The binder covers a surface of helices and loops on the helix-turn-helix region of a DnaA protein from Hyphomicrobiales. The helices present hydrophobic side chains among glutamates and arginines, while the loops are largely polar. The binder is an antibody Fv.

Target sequence: MNRLNEDELYELSFRVCIAVVKESFNHIPVERIISPNHGEFDAYLARQIVLHLLVHEFGLVRTRIGKLIEVRRTALNASIRTIDNRLDDEDFAAQYRLWASRAKDLYLDKLAEAA

Starting design: VH: DVQLQESGPSLVKPSQTLSLTCSVTGDSVTSGEWSWIRKFPGNRLEYMGFVSYGGNTYYNPSLKSRISITRDTSKNQYYLDLNSVTTEDTATYYCANLGYDYWGQGTLVTVSA VL: DIVLTQSPATLSVTPGNSVSLSCRASQSVLFILHWYQQKSHESPRLLIKYTSESVSGIPSRFSGSGSGTDFTLSINSVETEDFGMYFCQQVITKARTFGGGTKLEIK

In silico complex, binder last:
């Protein structure tokens, strides 16, 4: 039985985090969450949530994330701070925990399928 | 049901501007992302660019100085203008909303003297 | 500047046999890759989205796999209506680059 290599685990993490967050941003296509258009603030928010999940819930390294998608290190760091600030709101924090829980569950399901 | 229909000239002379219209029925051009794609003789596809629901545009760098994509929400249409055409711009032009896999039927535009 | 290289350029097959079409990206596109079919005198049609997701109305004999830079479209038991052009497209960048295509033809 083959285990997923590091690159495959990064791609799986992206897939599950985007899929879960997109449930709350259903009108936004995946590619716009990855690469928002200027001034499309709903897509930027969706991206910020995904980036935060990847870093804080999945432990992905920020420099590796920046090599996989078009995001500058400063923009990624600002995204993390923005979500950290939003987590002070109890309603947002509750929703964030649902995204995180669902993403981790989906990740484990997809790993089991790969085994 | 959503339908896209290209319209415009089938023959354009070199150095002129190629102007095409995409008429959309069954959905609004203010929703989603609306693209132009062309197919060259020899079956090569080229993504030309889009106009998004927020009014943002993207143009393929190979065409950036020559291409403009605009929309008219009152007519539910969007447009392609390609300036300074040459015979290398001869292609079948498609309008499309790739997010929902909506395509026009395509229109052949020939550039010749 | 992402280049998608499809191989082979032409694939001859007897109906009933299975085939695999290759698409290689010059850099990672994660899983953000689509497959299109284009038959003569028709517009392109989406077959597989996001590497392996099925599309409503597409026969189950079409499937996709891969990740990163190497992607495959598989057609189990090719039927006569499957002959035509096949294109991959990366969508991770706004350039939305198409591959050069594979022509599937009857042997």

All structures and binding effects described here are predicted by computation rather than measured in the laboratory. Numbering is sequential along each chain, and binder residues are marked heavy or light.

In the starting design, light Leu30 and Phe31 lie against the target helix bearing Glu11, Phe14 and Arg15, while light Tyr50, Val91 and Arg96 converge on target Glu31. Heavy Glu33 pairs with target Arg32, and CDR-H2 meets the target loop from Asn37 to Glu40. Each candidate is built from and compared with the reference, the best design so far.

## Candidate 1: light 93

With light threonine 93 changed to arginine, the binder is predicted to outperform the starting design. The threonine has no steady target contact, whereas the longer, positively charged arginine reaches from CDR-L3 to form a salt bridge with target Glu70 and a hydrogen bond to the backbone of target Leu68. Neighboring light Lys94 also picks up target Ser35 and Pro36. The change is carried forward.

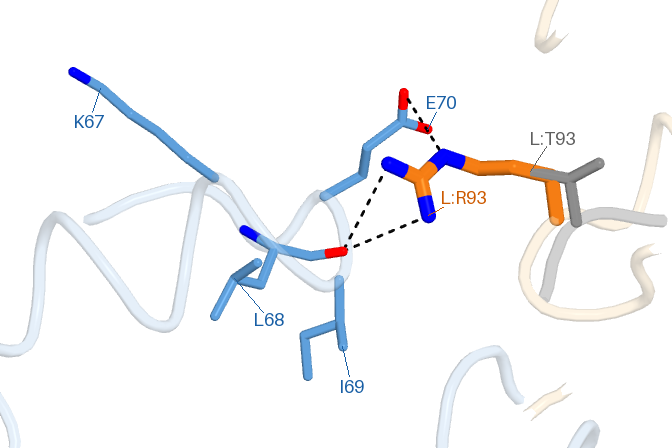
Light threonine 93 to arginine beside target Lys67 to Glu70, with the old side chain in gray, the new one in orange and target residues in blue. In every panel, a dashed line is a polar contact in that particular model; the discussion ignores those that don't recur across predictions.

## Candidate 2: heavy 33 and 56

Applied together, heavy glutamate 33 to aspartate and heavy asparagine 56 to tyrosine are predicted to benefit binding. The shorter acid keeps the salt bridge to target Arg32, although it sits near target Glu40. The tyrosine gives up a hydrogen bond to the backbone of target His38 and rests against both Asn37 and His38. Broader coverage of this loop may explain the gain, but neither change is isolated. Both are retained.

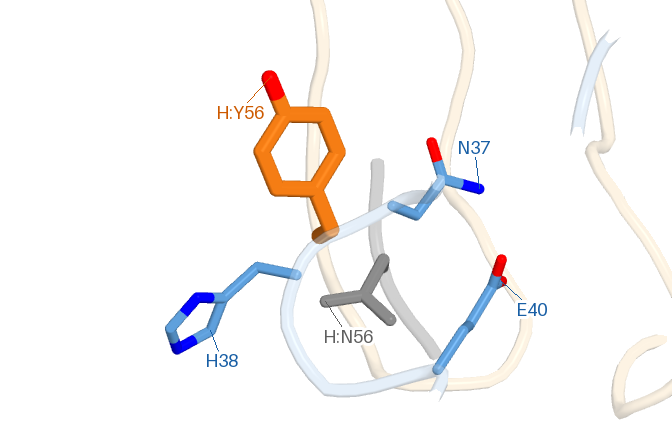
Heavy asparagine 56 to tyrosine, with target Asn37, His38 and Glu40.

## Candidate 3: light 30 and 93

Light leucine 30 to histidine with light arginine 93 to alanine is likely a large setback. No reliable bound arrangement emerges. Histidine is presumably a poor substitute for the leucine lodged against target Glu11, Phe14 and Leu68, and alanine cannot form the salt bridge to target Glu70. The reference stands.

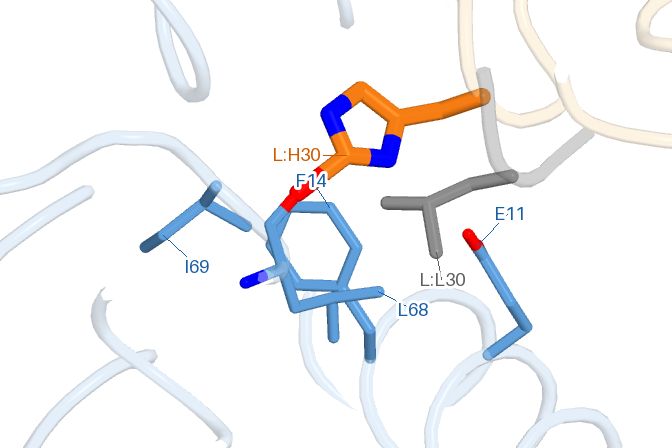
Light leucine 30 to histidine, with target Glu11, Phe14 and Leu68.

## Candidate 4: light 50 and 91

As a result of light tyrosine 50 to phenylalanine and light valine 91 to asparagine, predicted affinity decreases. Phenylalanine still lies against target Val30 but lacks the hydroxyl that bonds to target Glu31, while asparagine touches Glu31 as the valine does. Hydrogen bonds to target Glu11 and Pro36 also disappear elsewhere, so the missing hydroxyl is only one plausible cause. Neither change is kept.

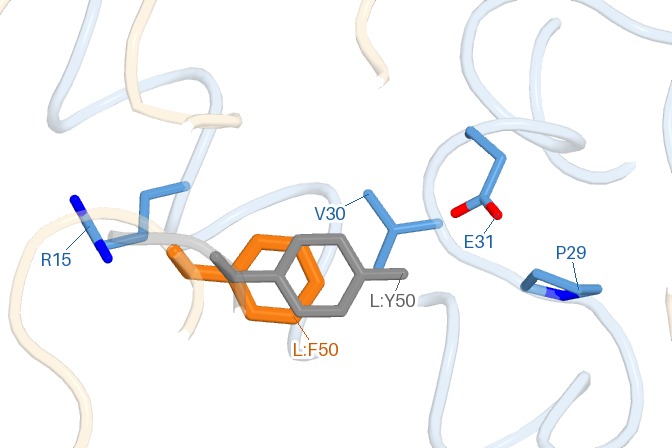
Light tyrosine 50 to phenylalanine, with target Val30 and Glu31.

## Candidate 5: light 30

The light leucine 30 to valine variant is modelled as a far weaker binder than the reference, and it cannot be placed on the target with confidence. Valine is hydrophobic but shorter and branched closer to the backbone, which suggests that the patch at target Phe14 and Leu68 requires the reach and shape of leucine. The leucine stays.

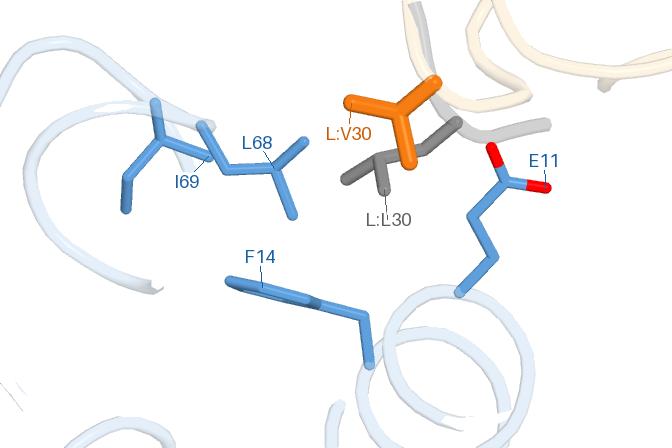
Light leucine 30 to valine, with target Glu11, Phe14 and Leu68.

## Candidate 6: heavy 33 and light 50

The expected effect of heavy aspartate 33 to valine with light tyrosine 50 to glycine is strongly detrimental. The resulting complex is too uncertain for contacts to be assigned. Valine removes the charge that pairs with target Arg32, and glycine removes both the ring against target Val30 and the hydroxyl bonded to target Glu31. Either loss could contribute, and both changes are discarded.

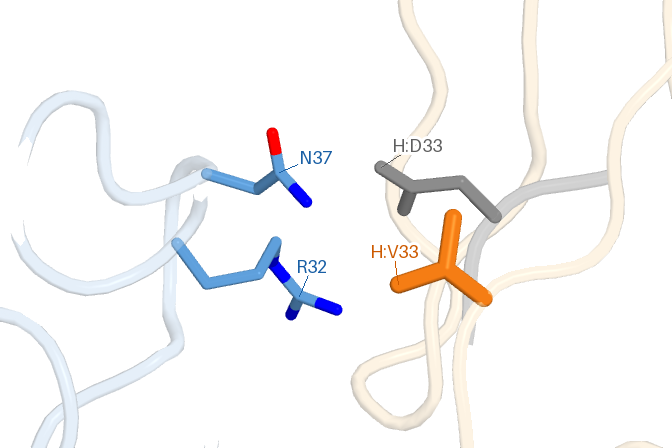
Heavy aspartate 33 to valine, with target Arg32 and Asn37.

## Candidate 7: light 28 and 92

With light serine 28 changed to tryptophan and light isoleucine 92 to aspartate, the binder is predicted to fall far short of the reference. The bulky tryptophan only grazes target Leu68. The aspartate loses the isoleucine's glancing contacts with target Ile34, Ser35, Leu68 and Ile69, a mostly hydrophobic group that probably disfavors a charge. The heavy chain also loses packing at target Asn37 and His38 and meets target His27, suggesting a shift of the whole binder. The reference is unchanged.

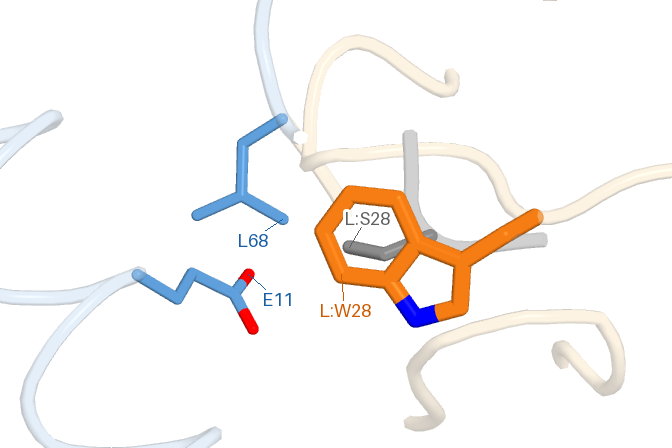
Light serine 28 to tryptophan, with target Glu11 and Leu68.

## Candidate 8: light 96

Light arginine 96 to glutamate is predicted to be detrimental to binding. Reversing the charge turns a like-charge approach to target Arg32 into a salt bridge, but places an acid beside target Glu31. One repulsion thus appears to be traded for another, and light Lys94 also loses its hydrogen bond to target Pro36. The arginine stays.

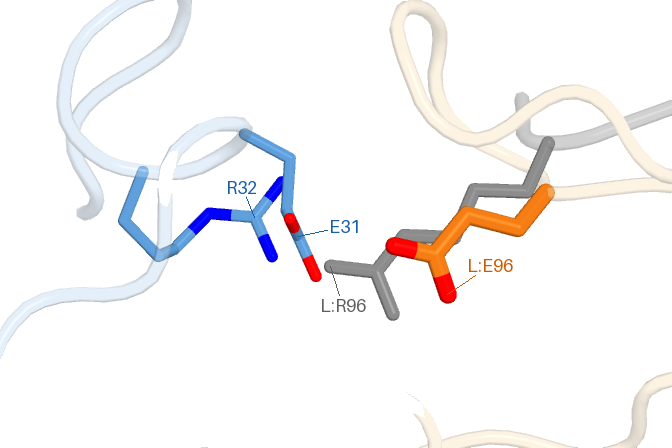
Light arginine 96 to glutamate, with target Glu31 and Arg32.

## Candidate 9: light 31 and 91

Light phenylalanine 31 to glutamate with light valine 91 to lysine is likely a major setback. Both new residues form salt bridges, the glutamate with target Arg15 and the lysine with target Glu31, so the contacts do not readily explain the result. Stripping water from two charges at formerly hydrophobic positions may cost more than the pairings return. Neither change is kept.

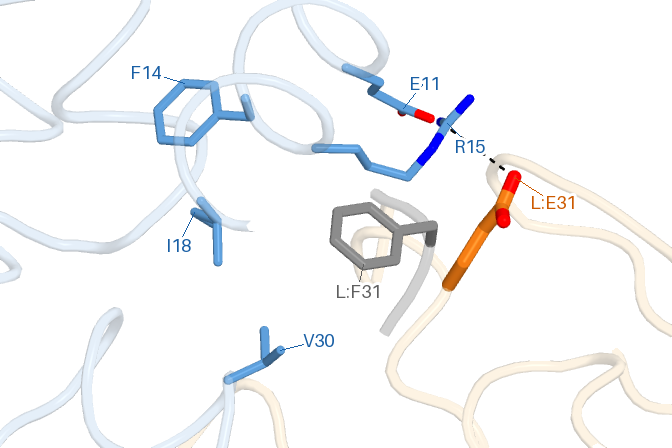
Light phenylalanine 31 to glutamate, with target Phe14, Arg15, Ile18 and Val30.

## Candidate 10: light 50 and 92

Following light tyrosine 50 to asparagine and light isoleucine 92 to valine, computed affinity decreases. Asparagine keeps contact with target Val30 but loses the hydrogen bond to target Glu31, while valine, like isoleucine, only brushes the target. The same bond is missing in candidate 4, which supports a role for the tyrosine hydroxyl without isolating it. The reference stands.

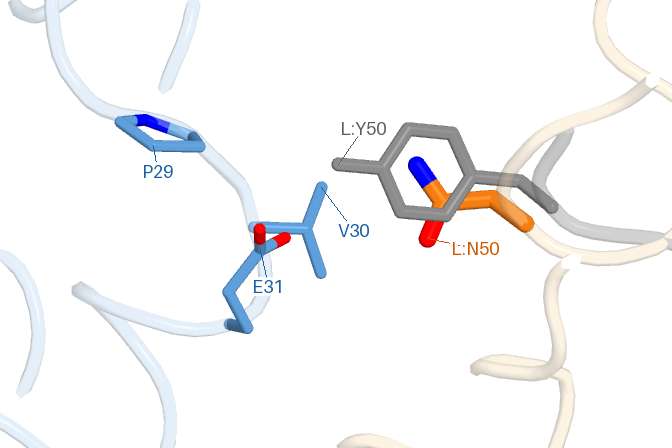
Light tyrosine 50 to asparagine, with target Pro29, Val30 and Glu31.

## Candidate 11: heavy 54

The heavy glycine 54 to leucine variant is predicted to bind more strongly than the reference. Glycine makes no lasting contact, whereas leucine extends from CDR-H2 onto target Gly39 and Glu40. The gain probably comes from covering more of this loop, whose backbone and side-chain carbons offer packing surface despite the acidic group. This candidate becomes the reference.

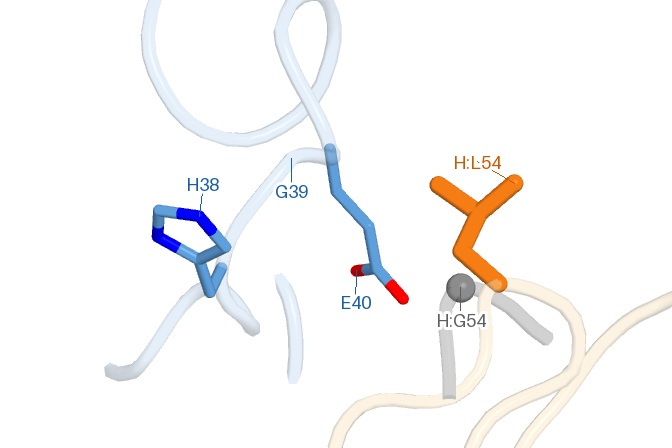
Heavy glycine 54 to leucine, with target His38, Gly39 and Glu40.

## Candidate 12: light 31

The expected effect of light phenylalanine 31 to leucine on affinity is severely detrimental. In the current reference the ring spans target Glu11, Arg15, Ile18 and Val30, whereas leucine retains only Arg15. Hydrophobicity alone therefore seems insufficient where a broad ring can bridge the helices. The phenylalanine stays.

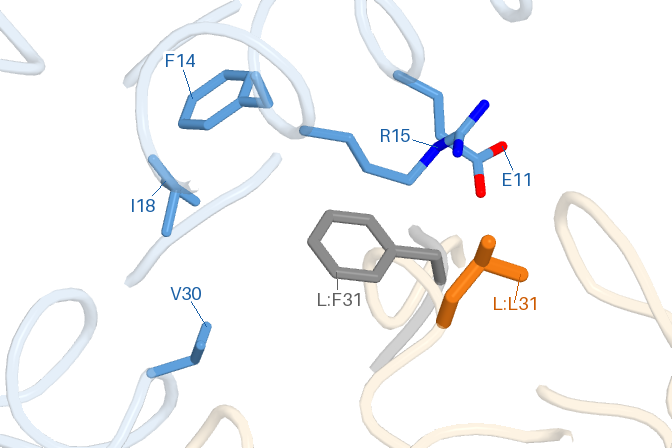
Light phenylalanine 31 to leucine, with target Glu11, Arg15, Ile18 and Val30.

## Candidate 13: light 32 and 52

With light isoleucine 32 changed to leucine and light serine 52 to aspartate, the binder is predicted to outperform the reference. Leucine keeps target Val30 and Ile34 and adds Glu31. The aspartate gives a previously unengaged CDR-L2 position a salt bridge to target Arg15, which also gains a hydrogen bond to the backbone of light Tyr50. Packing and charge pairing may both contribute, and both changes are carried forward.

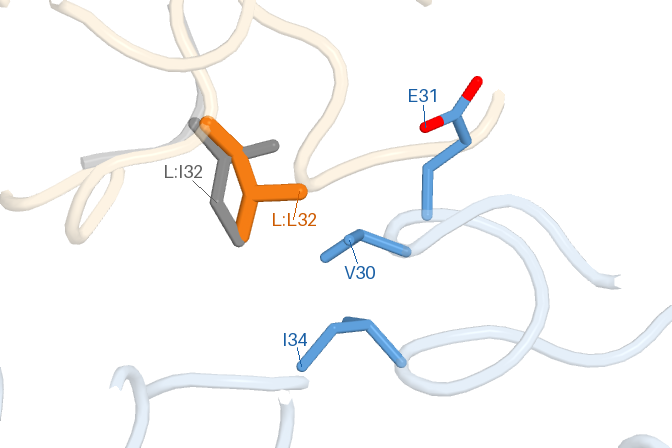
Light isoleucine 32 to leucine, with target Val30, Glu31 and Ile34.

## Candidate 14: heavy 99 and light 91

Applied together, heavy glycine 99 to aspartate and light valine 91 to alanine are predicted to benefit binding. The aspartate brings CDR-H3 against target Pro29, although its charge lies near target Glu31. Alanine still touches that glutamate, and light His34 now forms a hydrogen bond to it, perhaps because the smaller side chain leaves room. The contributions cannot be separated, and both changes enter the reference.

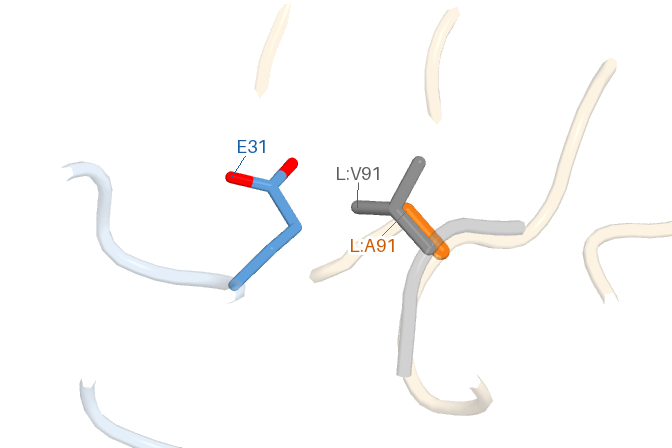
Light valine 91 to alanine, with target Glu31.

## Candidate 15: light 32

Light leucine 32 to valine is likely neutral. The shorter side chain keeps target Glu31 but withdraws from Val30 and Ile34. In possible compensation, light Ile92 settles against target Ile34 and heavy Asp99 pairs with target Arg32. The reference keeps its leucine.

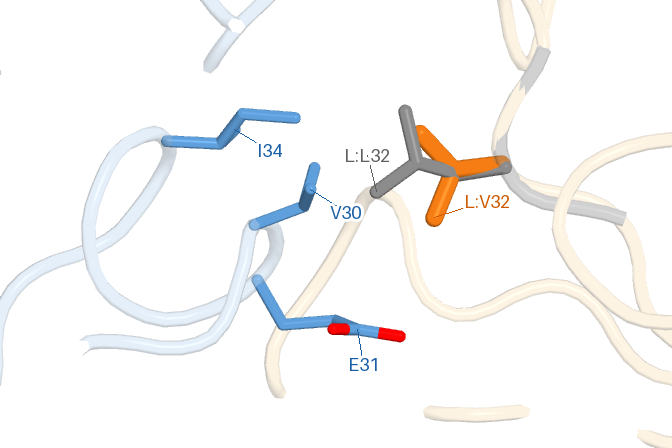
Light leucine 32 to valine, with target Val30, Glu31 and Ile34.

## Candidate 16: heavy 99 and light 93

As a result of heavy aspartate 99 to serine and light arginine 93 to lysine, predicted affinity decreases. Serine loses the contact with target Pro29. Lysine still lies against target Glu70 but makes neither the salt bridge nor the hydrogen bond to the backbone of target Leu68, suggesting that arginine's branched head group offers more than charge. Either change may be responsible, and neither is kept.

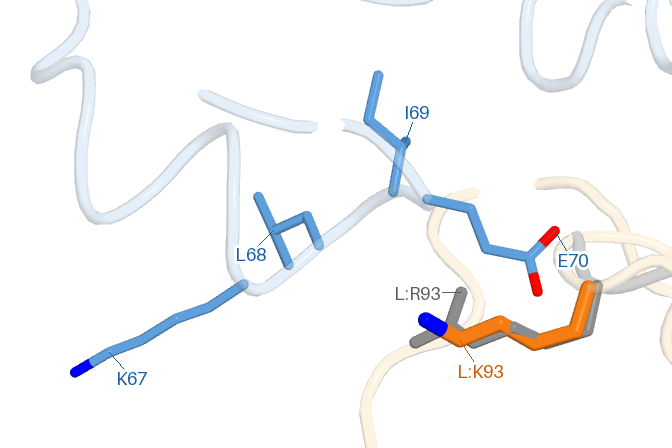
Light arginine 93 to lysine, with target Leu68 and Glu70.

## Candidate 17: heavy 33 and light 52

The variant combining heavy aspartate 33 to asparagine and light aspartate 52 to methionine is modelled as binding about as well as the reference. Asparagine keeps a hydrogen bond to target Asn37 and sheds both the salt bridge to target Arg32 and the like-charge approach to target Glu40. Methionine only skims target Arg15, which loses its salt bridges to light positions 52 and 53. Reduced repulsion and a new pairing of heavy Asp99 with target Arg32 may offset these losses. The reference is retained.

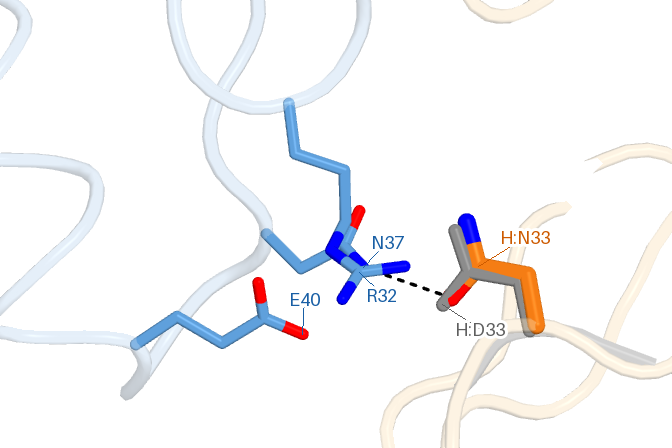
Heavy aspartate 33 to asparagine, with target Arg32, Asn37 and Glu40.

## Final design and target preferences

Candidate 14 is the best design overall, with a confidently modelled interface and far better predicted binding than the start. It carries heavy Asp33, Leu54, Tyr56 and Asp99, and light Leu32, Asp52, Ala91 and Arg93.

Final design: VH: DVQLQESGPSLVKPSQTLSLTCSVTGDSVTSGDWSWIRKFPGNRLEYMGFVSYLGYTYYNPSLKSRISITRDTSKNQYYLDLNSVTTEDTATYYCANLDYDYWGQGTLVTVSA VL: DIVLTQSPATLSVTPGNSVSLSCRASQSVLFLLHWYQQKSHESPRLLIKYTDESVSGIPSRFSGSGSGTDFTLSINSVETEDFGMYFCQQAIRKARTFGGGTKLEIK

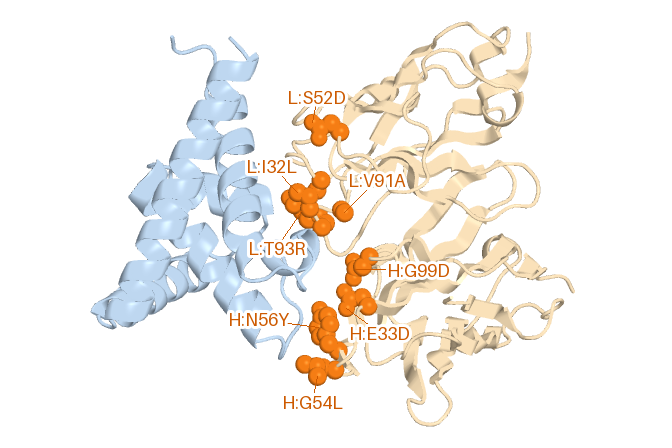
The whole final complex, with the target in pale blue, the binder in pale orange and side chains that differ from the start as orange spheres.

The predictions favor a closely fitted hydrophobic center in CDR-L1, with leucine at light 30 against target Phe14 and Leu68, and phenylalanine at light 31 across target Arg15, Ile18 and Val30. Light 32 is more tolerant, accepting leucine or valine. At the target loops, they favor arginine at light 93 for Glu70 and leucine at heavy 54 for Glu40.

With less certainty, because the evidence comes from paired changes, they favor tyrosine at light 50 and a small nonpolar residue at light 91 around target Glu31, tyrosine at heavy 56 over target Asn37 and His38, and aspartate at heavy 99 beside target Pro29. Acids at heavy 33 and light 52 complement target Arg32 and Arg15 but appear replaceable.

The predictions argue against shrinking light 30 or 31, removing the hydroxyl at light 50, reversing the charge at light 96, or putting charges at the hydrophobic light positions 31, 91 and 92, even where a new salt bridge can form.